# Changes to an antibody Fv against a GYD family protein

The target, a GYD family protein: MAKYVVLLNWTEQGVRNVKDTVKRAAAARHAFEAFGVRMTDISWTLGQYDVVATLEAPDDEAATRAGLALGMQGNVRSTTLRAFTEKEMSAIISSLP

The starting Fv, numbered sequentially along each chain (H: heavy, L: light; target residues have no prefix): VH: QVQLVQSGAEVKKPGESVKVSCKASGYTFTSHNIHWVRQAPGQGLEWMGWIFPYDGKTQYNEKFKGRVTITADKSTSTAYMELSSLRSEDTAVYYCARVALFFDYWGQGTTVTVSS VL: DIQMTQSPSSLSASVGDRVTITCKASQNIFGYVAWYQQKPGKAPKLLISSFNPLQSGVPSRFSGSGSGTDFTLTISSLQPEDFATYFCQQLASKTLTFGQGTKVEIK

Backbone model:
């Protein structure tokens, strides 16, 4: 499973309907699990971003489907970072000349 | 050419168990959940549960909790659904389906008849 | 669990008719809905989802709309191959549920 960090901002629609945010995040998590993407963490954040979530997915295609599915609902815009665990990064460093 | 091929029809008596297989081909088996859905004669569709073959995680419909077990064998790219303590109400066609976002490929169905 | 109530349960229509099928969820499902077509003796086939408006090989006469709790499948000009049973489905909860189905019959 690959790890992803998703940085989210409300759209106008998303902030107008912000009272739904916890419920619509739960609906997203259930939908993602049904197609093999796990939301392992979610936080509503102060500052530059409104929500930060961590996903685990079998590949980039699955992670992309989750991001598109979320964006198509019109409540958030996302920036997705492919994240490397300490173990993964150690393996990458070991392969350097 | 994604394909899901299910095992053949079964006739069972009340109290017995049935195990239906679903062999997947044409994609990376571990990258998509397999769901099981049943349909009683003349009735609608009823979701039973899913398995994620990558790590074997499952989720079950609470209606069947305790009676349904979904498993996967990565070496044969095959998912299984076992339903125990069969009742006449369990007479149905049982489908497996792959999910990318929704149920995009389905098996041909397996008829299970439960009668005395 | 989220209940999905379809209407009508059946309808009769002629080739060329505009057909509308509705599905009501018992609570807000935030657009996590799909529509399936099933012909007798066959597995269901995905037609439309909120994430993928048309499946490959699905005619453009099929369209989906709706939000919140109310969703609609429309067939703009019914064709002979469209006589089938249609199901809606939600993915917004741990237990996935389908509507009870709508049978579309030739008049």
């Amino acid at each position: 499973m690959a790890k992803y960090v998703v940085l989210l901002n409300w759209t106008e629609q998303g902030v107008r309907n912000v009272k739904d945010t916890v419920k619509r995040a739960a609906a997203a998590r259930h939908a993602f699990e049904a197609f093999g993407v796990r939301m392992t963490d979610i936080s509503w954040t102060l500052g530059q971003y409104d929500v930060v979530a961590t996903l685990e997915a079998p590949d980039d295609e699955a992670a992309t489907r989750a991001g598109l599915a979320l964006g198509m609902q019109g409540n958030v815009r996302s920036t997705t970072l492919r994240a490397f665990t300490e173990k993964e990064m150690s393996a990458i460093i070991s392969s350097l000349p | 050419q994604v394909q899901l091929v299910q095992s053949g029809a079964e006739v069972k008596k009340p109290g017995e168990s049935v195990k239906v297989s679903c062999k997947a081909s044409g994609y990376t088996f571990t990258s998509h959940n397999i769901h099981w859905v049943r349909q009683a004669p003349g009735q609608g569709l009823e979701w039973m549960g899913w398995i994620f073959p990558y790590d074997g995680k499952t989720q079950y419909n609470e209606k069947f909790k305790g009676r349904v077990t979904i498993t996967a064998d990565k070496s044969t790219s095959t998912a299984y659904m076992e339903l125990s303590s069969l009742r006449s109400e369990d007479t149905a066609v049982y489908y497996c389906a792959r999910v990318a976002l929704f149920f995009d490929y389905w098996g041909q169905g397996t008829t299970v008849t439960v009668s005395s | 669990d989220i209940q999905m109530t379809q209407s009508p349960s059946s309808l009769s229509a002629s080739v060329g008719d505009r057909v509308t099928i509705t599905c009501k969820a018992s609570q807000n499902i935030f657009g996590y809905v799909a529509w399936y077509q099933q012909k007798p003796g066959k597995a269901p086939k995905l037609l439309i989802s909120s994430f993928n408006p048309l499946q490959s090989g699905v005619p453009s006469r099929f369209s989906g709309s709706g939000s919140g709790t109310d969703f609609t499948l429309t067939i703009s000009s019914l064709q002979p191959e469209d006589f089938a049973t249609y199901f809606c489905q939600q993915l917004a909860s741990k237990t996935l549920t389908f509507g009870q189905g709508t049978k579309v019959e030739i008049k």

All structures and binding effects here are computed rather than measured, so they may be mistaken.

## Design 1: H:Val99Phe

H:Val99Phe, in CDR-H3, is a predicted loss. The valine rests against the target's Phe35. Phenylalanine keeps that contact and adds Ala34, while L:Tyr32 reaches Gln73. The added contacts do not explain the loss, though the ring may be too bulky here. The starting design remains the running best.

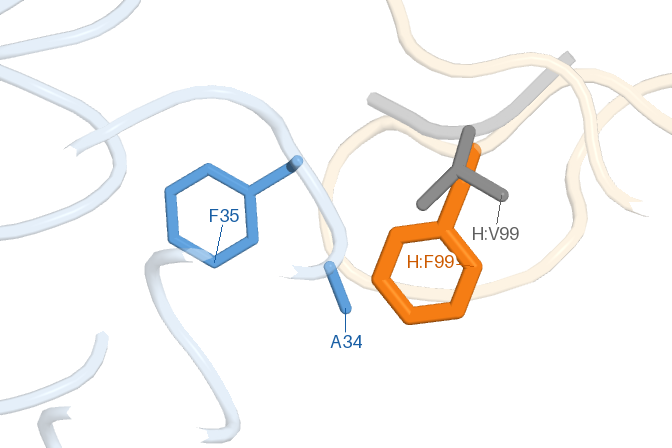
H:Val99Phe beside Ala34 and Phe35, with the old side chain gray, the new one orange and target residues blue. In every panel, a dashed line is a polar contact in that particular model; only those that persist from model to model count as bonds in the text.

## Design 2: H:Ala100Arg

H:Ala100Arg, in CDR-H3, is predicted to leave binding about the same. Both side chains lie against Arg65, but arginine brings a like charge close to it. Elsewhere, H:Ser31 meets Pro58. Repulsion and added contact may cancel, and the alanine stays.

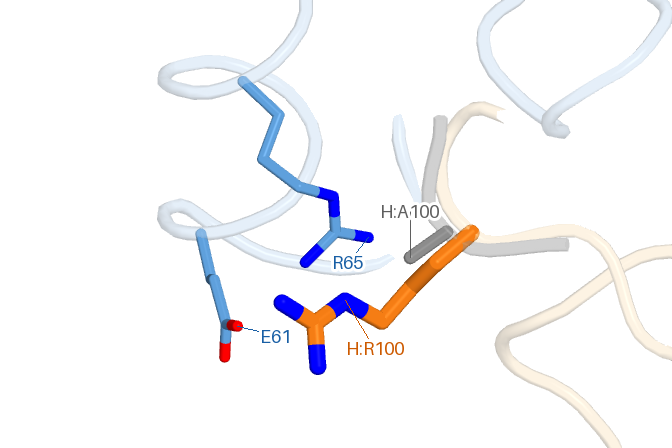
H:Ala100Arg with the target's Glu61 and Arg65.

## Design 3: L:Phe51Val

L:Phe51Val, in CDR-L2, is predicted to boost binding. The phenylalanine touches Ala69, whereas valine has no lasting contact with the target. New contacts form elsewhere: H:His32 hydrogen-bonds to Arg65, H:Leu101 reaches Ala69, and L:Pro53 meets Met72. Removing the ring may let the Fv settle better against this helical stretch. This design becomes the running best.

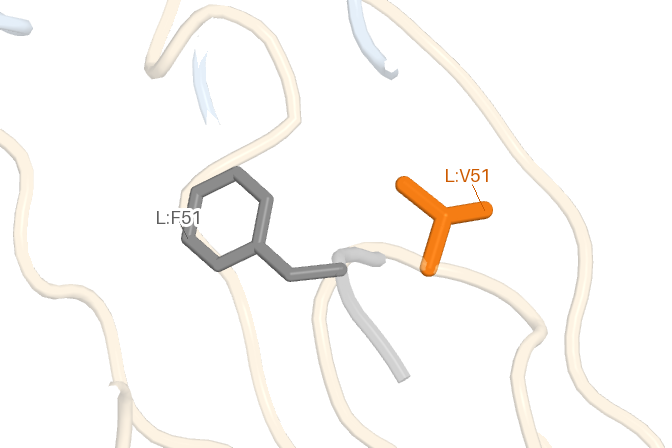
L:Phe51Val, with the old binder overlaid on the new pose and no target residue near enough to draw.

## Design 4: H:His32Glu

H:His32Glu, in CDR-H1, is predicted to be harmful. Histidine both hydrogen-bonds to Arg65 and leans against it, and glutamate replaces this with a salt bridge. L:Ala92 gains contact with Ala27, but H:Leu101 loses Ala69 and L:Leu91 loses Ala34. The charge pair apparently does not repay the lost nonpolar contact, so the histidine stays.

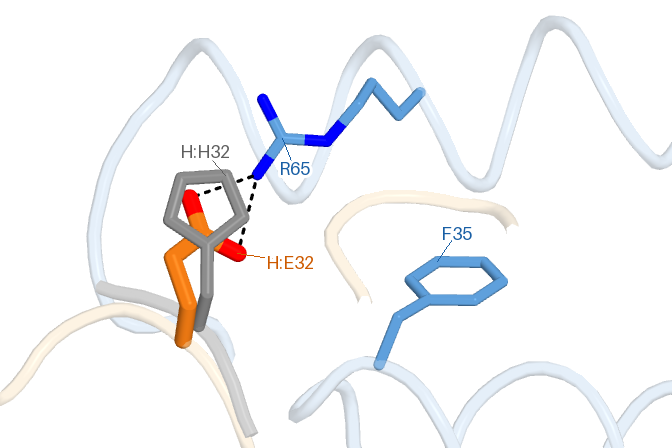
H:His32Glu with the target's Phe35 and Arg65.

## Design 5: L:Leu96Val

L:Leu96Val, in CDR-L3, is predicted to be harmless but no help. Leucine only grazes Ala34, and the shorter valine makes no consistent contact, so there seems little to lose in this pose. The running best keeps leucine.

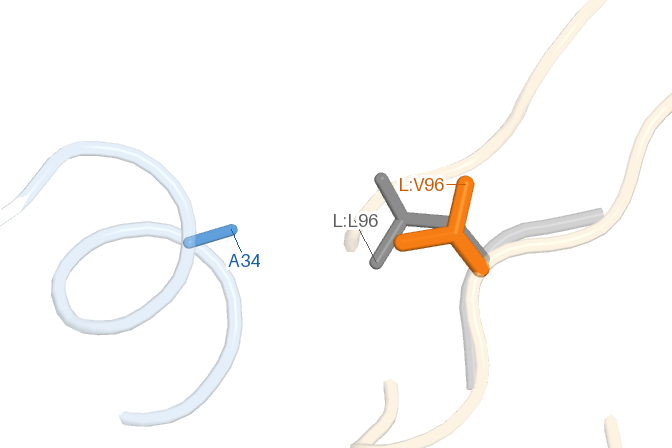
L:Leu96Val with the target's Ala34.

## Design 6: L:Ala92Arg

L:Ala92Arg, in CDR-L3, brings a predicted loss. Alanine lightly brushes Ala26, Ala27 and His30. Arginine presses against Ala27 and hydrogen-bonds through its backbone to His30, but the neighboring backbone hydrogen bond between L:Leu91 and Ala31 disappears. That bond may be worth more than the new contacts. The change is dropped.

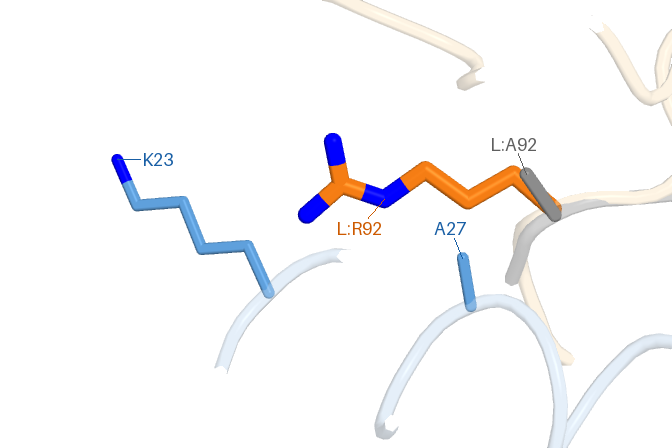
L:Ala92Arg with the target's Lys23 and Ala27.

## Design 7: L:Pro53Val

With L:Pro53Val, in CDR-L2, predicted binding is essentially unchanged. Proline sits against Met72, which valine only skims. This suggests that the Met72 contact contributes little. The proline is retained.

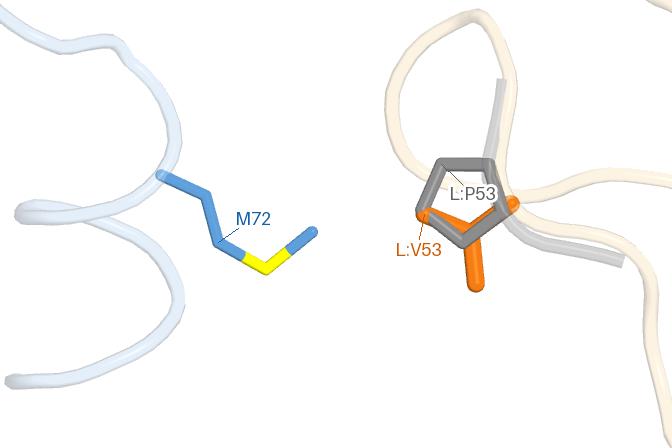
L:Pro53Val with the target's Met72.

## Design 8: H:Tyr54Trp

H:Tyr54Trp, in CDR-H2, is predicted to be neutral. Tyrosine lies against Met1 and hydrogen-bonds to its backbone, while tryptophan keeps the contact without the bond. Either the larger ring compensates or the bond matters little. The running best keeps tyrosine.

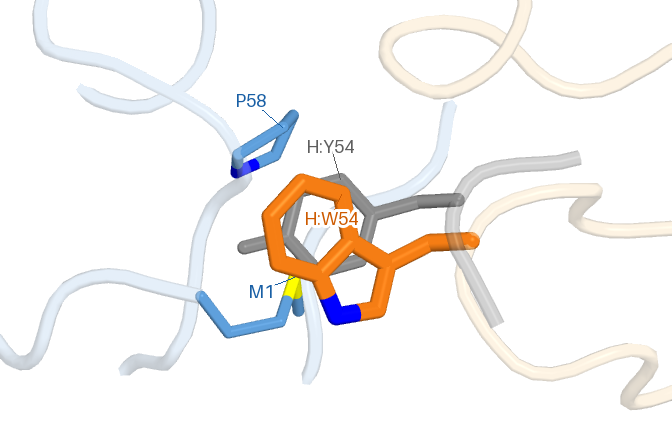
H:Tyr54Trp with the target's Met1 and Pro58.

## Design 9: L:Ala92Asn

L:Ala92Asn is predicted to diminish binding. Asparagine meets Ala27 more firmly than alanine does, and L:Ser50 gains a hydrogen bond to Gln73. As with arginine, however, the backbone bond from L:Leu91 to Ala31 is lost. A charged and a neutral replacement share this effect, which points to size as the likely problem. Alanine stays.

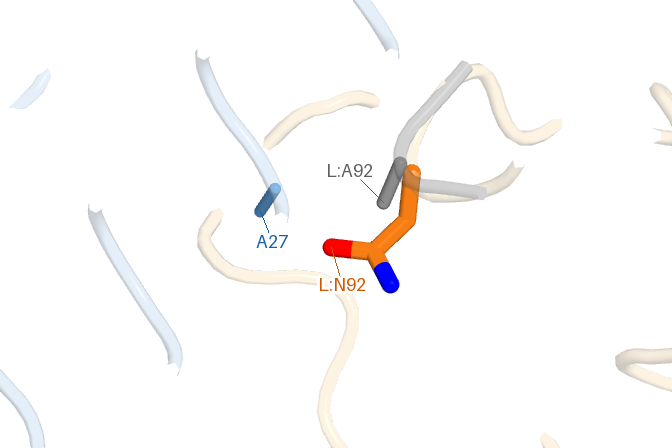
L:Ala92Asn with the target's Ala27.

## Design 10: L:Tyr32Trp

L:Tyr32Trp, in CDR-L1, is a predicted gain. Tyrosine covers Ala27, Ala28 and Ala31. Tryptophan keeps these and extends to Phe32, Ala69 and Gln73, although L:Pro53 loses Met72. The small alanine side chains probably leave room for a broad indole ring to span both helical stretches and bury more nonpolar surface. The change joins L:Phe51Val in the running best.

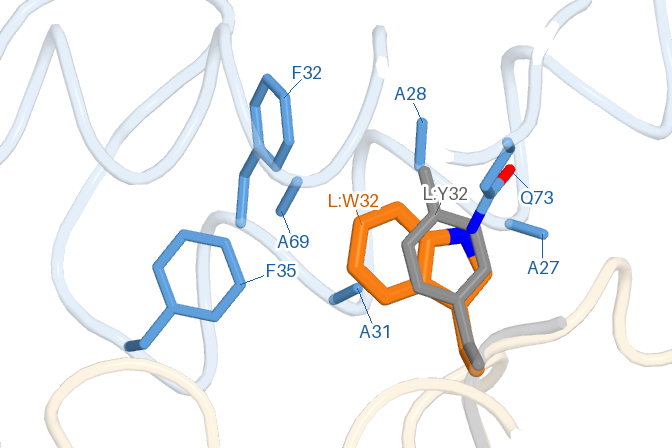
L:Tyr32Trp with the target's Ala27, Ala28, Ala31, Phe32, Phe35, Ala69 and Gln73.

## Design 11: L:Phe30Arg

L:Phe30Arg, in CDR-L1, is predicted to be harmful. The phenyl ring lies across Asp20, Lys23, Arg24 and Ala27. Arginine forms a salt bridge with Asp20 and keeps Lys23, Arg24 and the backbone hydrogen bond to Gln73, but loses Ala27. H:Lys57 also pairs with Glu33. A ring may suit the aliphatic stems of Lys23 and Arg24 better than another positive charge does. Phenylalanine stays.

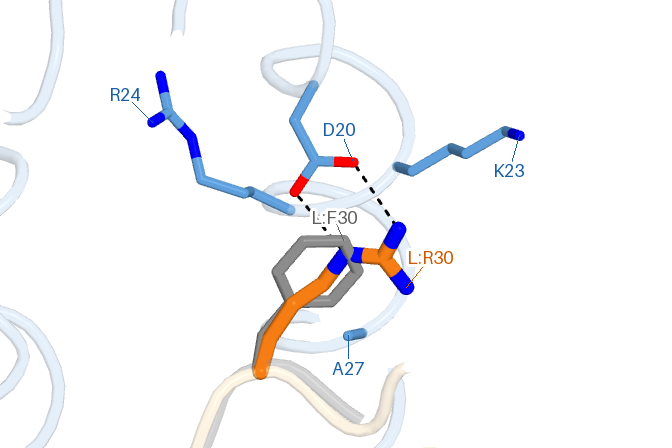
L:Phe30Arg with the target's Asp20, Lys23, Arg24 and Ala27.

## Design 12: H:Lys57Asp

H:Lys57Asp, in CDR-H2, makes no clear difference to predicted binding. In the running best, lysine touches Arg38 despite their like charges. Aspartate removes that repulsion but finds no stable partner on the target, so the relief and the lost contact may balance. The change is not carried forward.

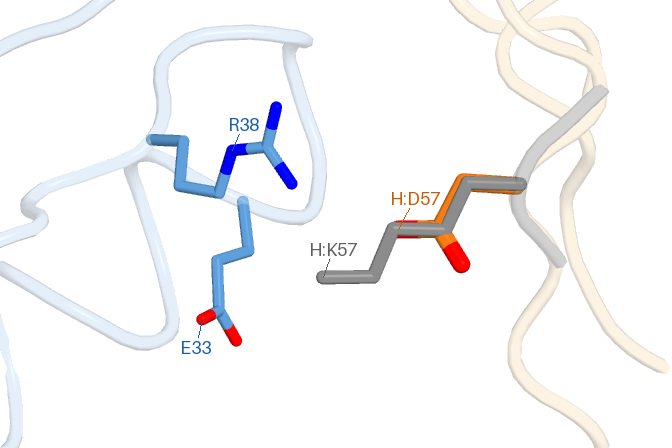
H:Lys57Asp with the target's Glu33 and Arg38.

## Design 13: H:Leu101Lys

For H:Leu101Lys, in CDR-H3, the result is a predicted loss. Leucine nestles among Phe35, Arg65 and Ala69, and lysine keeps only Ala69. A positive charge is probably unwelcome between a hydrophobic ring and an arginine, and a new hydrogen bond from H:Ser31 to Asp59 does not appear to compensate. Leucine is retained.

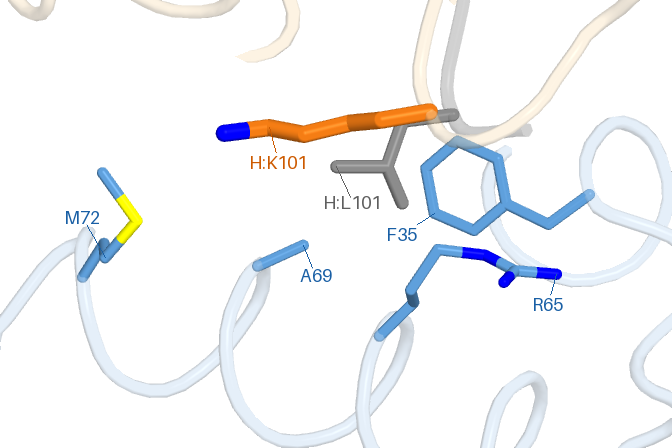
H:Leu101Lys with the target's Phe35, Arg65, Ala69 and Met72.

## Design 14: L:Leu91Ile

L:Leu91Ile, in CDR-L3, is predicted to be helpful. Isoleucine preserves the backbone hydrogen bond to Ala31 and the contacts with Ala31 and Phe35, but gives up Ala34. L:Leu96 now meets Ala34, while H:Trp50 loses it and L:Lys94 loses His30. The contacts do not clearly explain the gain, though the beta-branched shape may fit better. The change enters the running best.

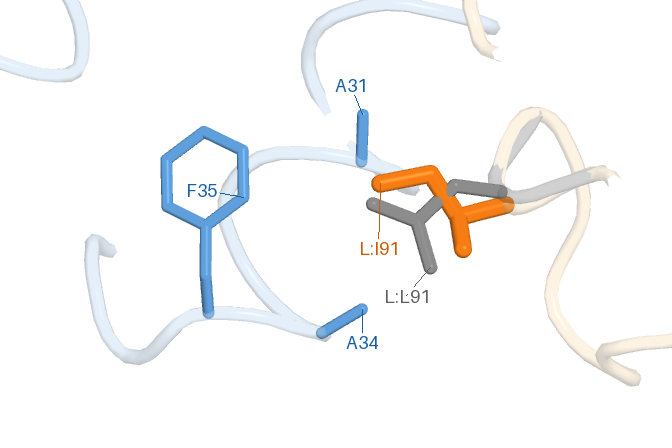
L:Leu91Ile with the target's Ala31, Ala34 and Phe35.

## Design 15: L:Ile91His

L:Ile91His is predicted to diminish binding. Histidine keeps isoleucine's contacts and backbone bond and adds Ala34, which L:Leu96 loses. H:Trp50 regains Ala34, L:Lys94 regains His30, and H:Asn33 meets Phe35. Despite the wider contact, burying a polar ring against alanines and phenylalanine may be costly. Isoleucine stays.

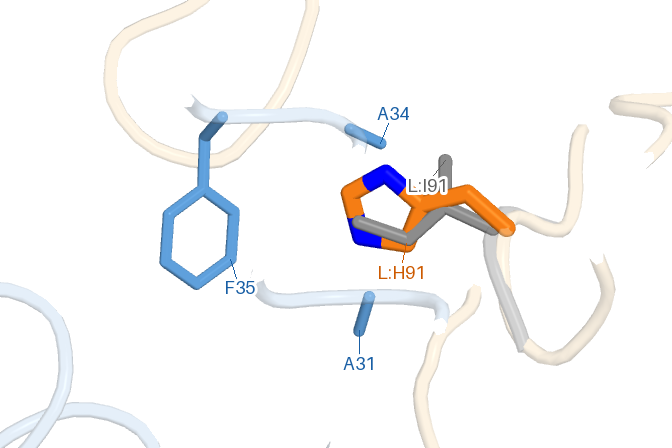
L:Ile91His with the target's Ala31, Ala34 and Phe35.

## Design 16: H:Trp50Phe

H:Trp50Phe, in CDR-H2, is predicted to be harmless, with no gain. Either ring rests against Glu33, so the smaller aromatic seems sufficient. The running best keeps tryptophan.

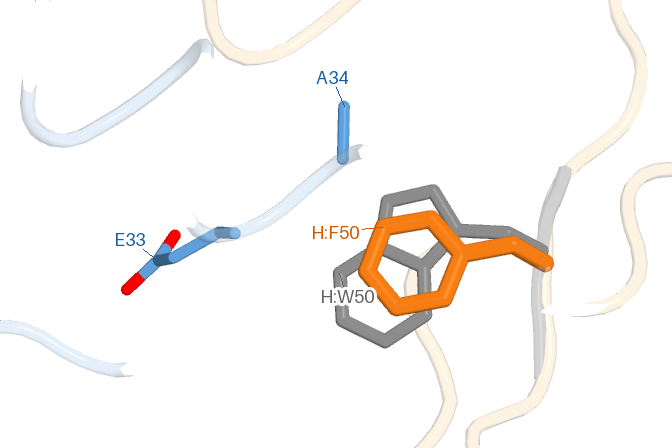
H:Trp50Phe with the target's Glu33 and Ala34.

## Final design: L:Tyr32Trp + L:Phe51Val + L:Leu91Ile

Design 14 is the best overall. Its three light-chain changes amount to a large predicted gain over the start, and its interface is modelled with confidence.

Final sequence: VH: QVQLVQSGAEVKKPGESVKVSCKASGYTFTSHNIHWVRQAPGQGLEWMGWIFPYDGKTQYNEKFKGRVTITADKSTSTAYMELSSLRSEDTAVYYCARVALFFDYWGQGTTVTVSS VL: DIQMTQSPSSLSASVGDRVTITCKASQNIFGWVAWYQQKPGKAPKLLISSVNPLQSGVPSRFSGSGSGTDFTLTISSLQPEDFATYFCQQIASKTLTFGQGTKVEIK

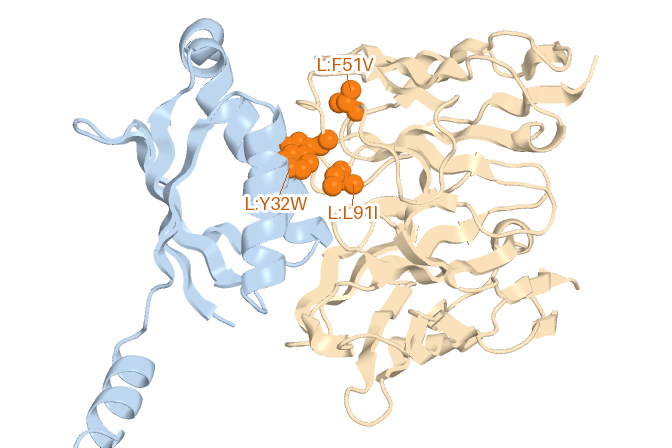
The final complex, with the target pale blue, the binder pale orange and side chains that differ from the start as orange spheres.

## What this target wants from a binder

The predictions favor well-fitted nonpolar side chains over the helical surface around Ala27, Ala31, Phe35 and Ala69. That means a broad aromatic at L:Trp32, branched aliphatics at L:Ile91 and H:Leu101, and a ring at L:Phe30 across Lys23 and Arg24. They favor compact residues at L:Val51, L:Ala92 and H:Val99, where the larger alternatives fare worse.

In the final model, hydrogen bonds to the target's backbone accompany this packing: L:Ile91 to Ala31, H:Asn33 to Glu33 and Ala34, and H:His35 to Ala34. H:Asp55 forms a salt bridge with Arg38. These heavy-chain residues are never varied, so their importance is untested. Positions H:50, H:54, H:57, H:100, L:53 and L:96 each tolerate the one replacement tried, without a predicted benefit.

The predictions argue against polar or charged side chains at L:91 and H:101, and against bulk at L:92 that may disrupt the Ala31 backbone bond. They also disfavor trading close packing for a salt bridge at H:32 or L:30.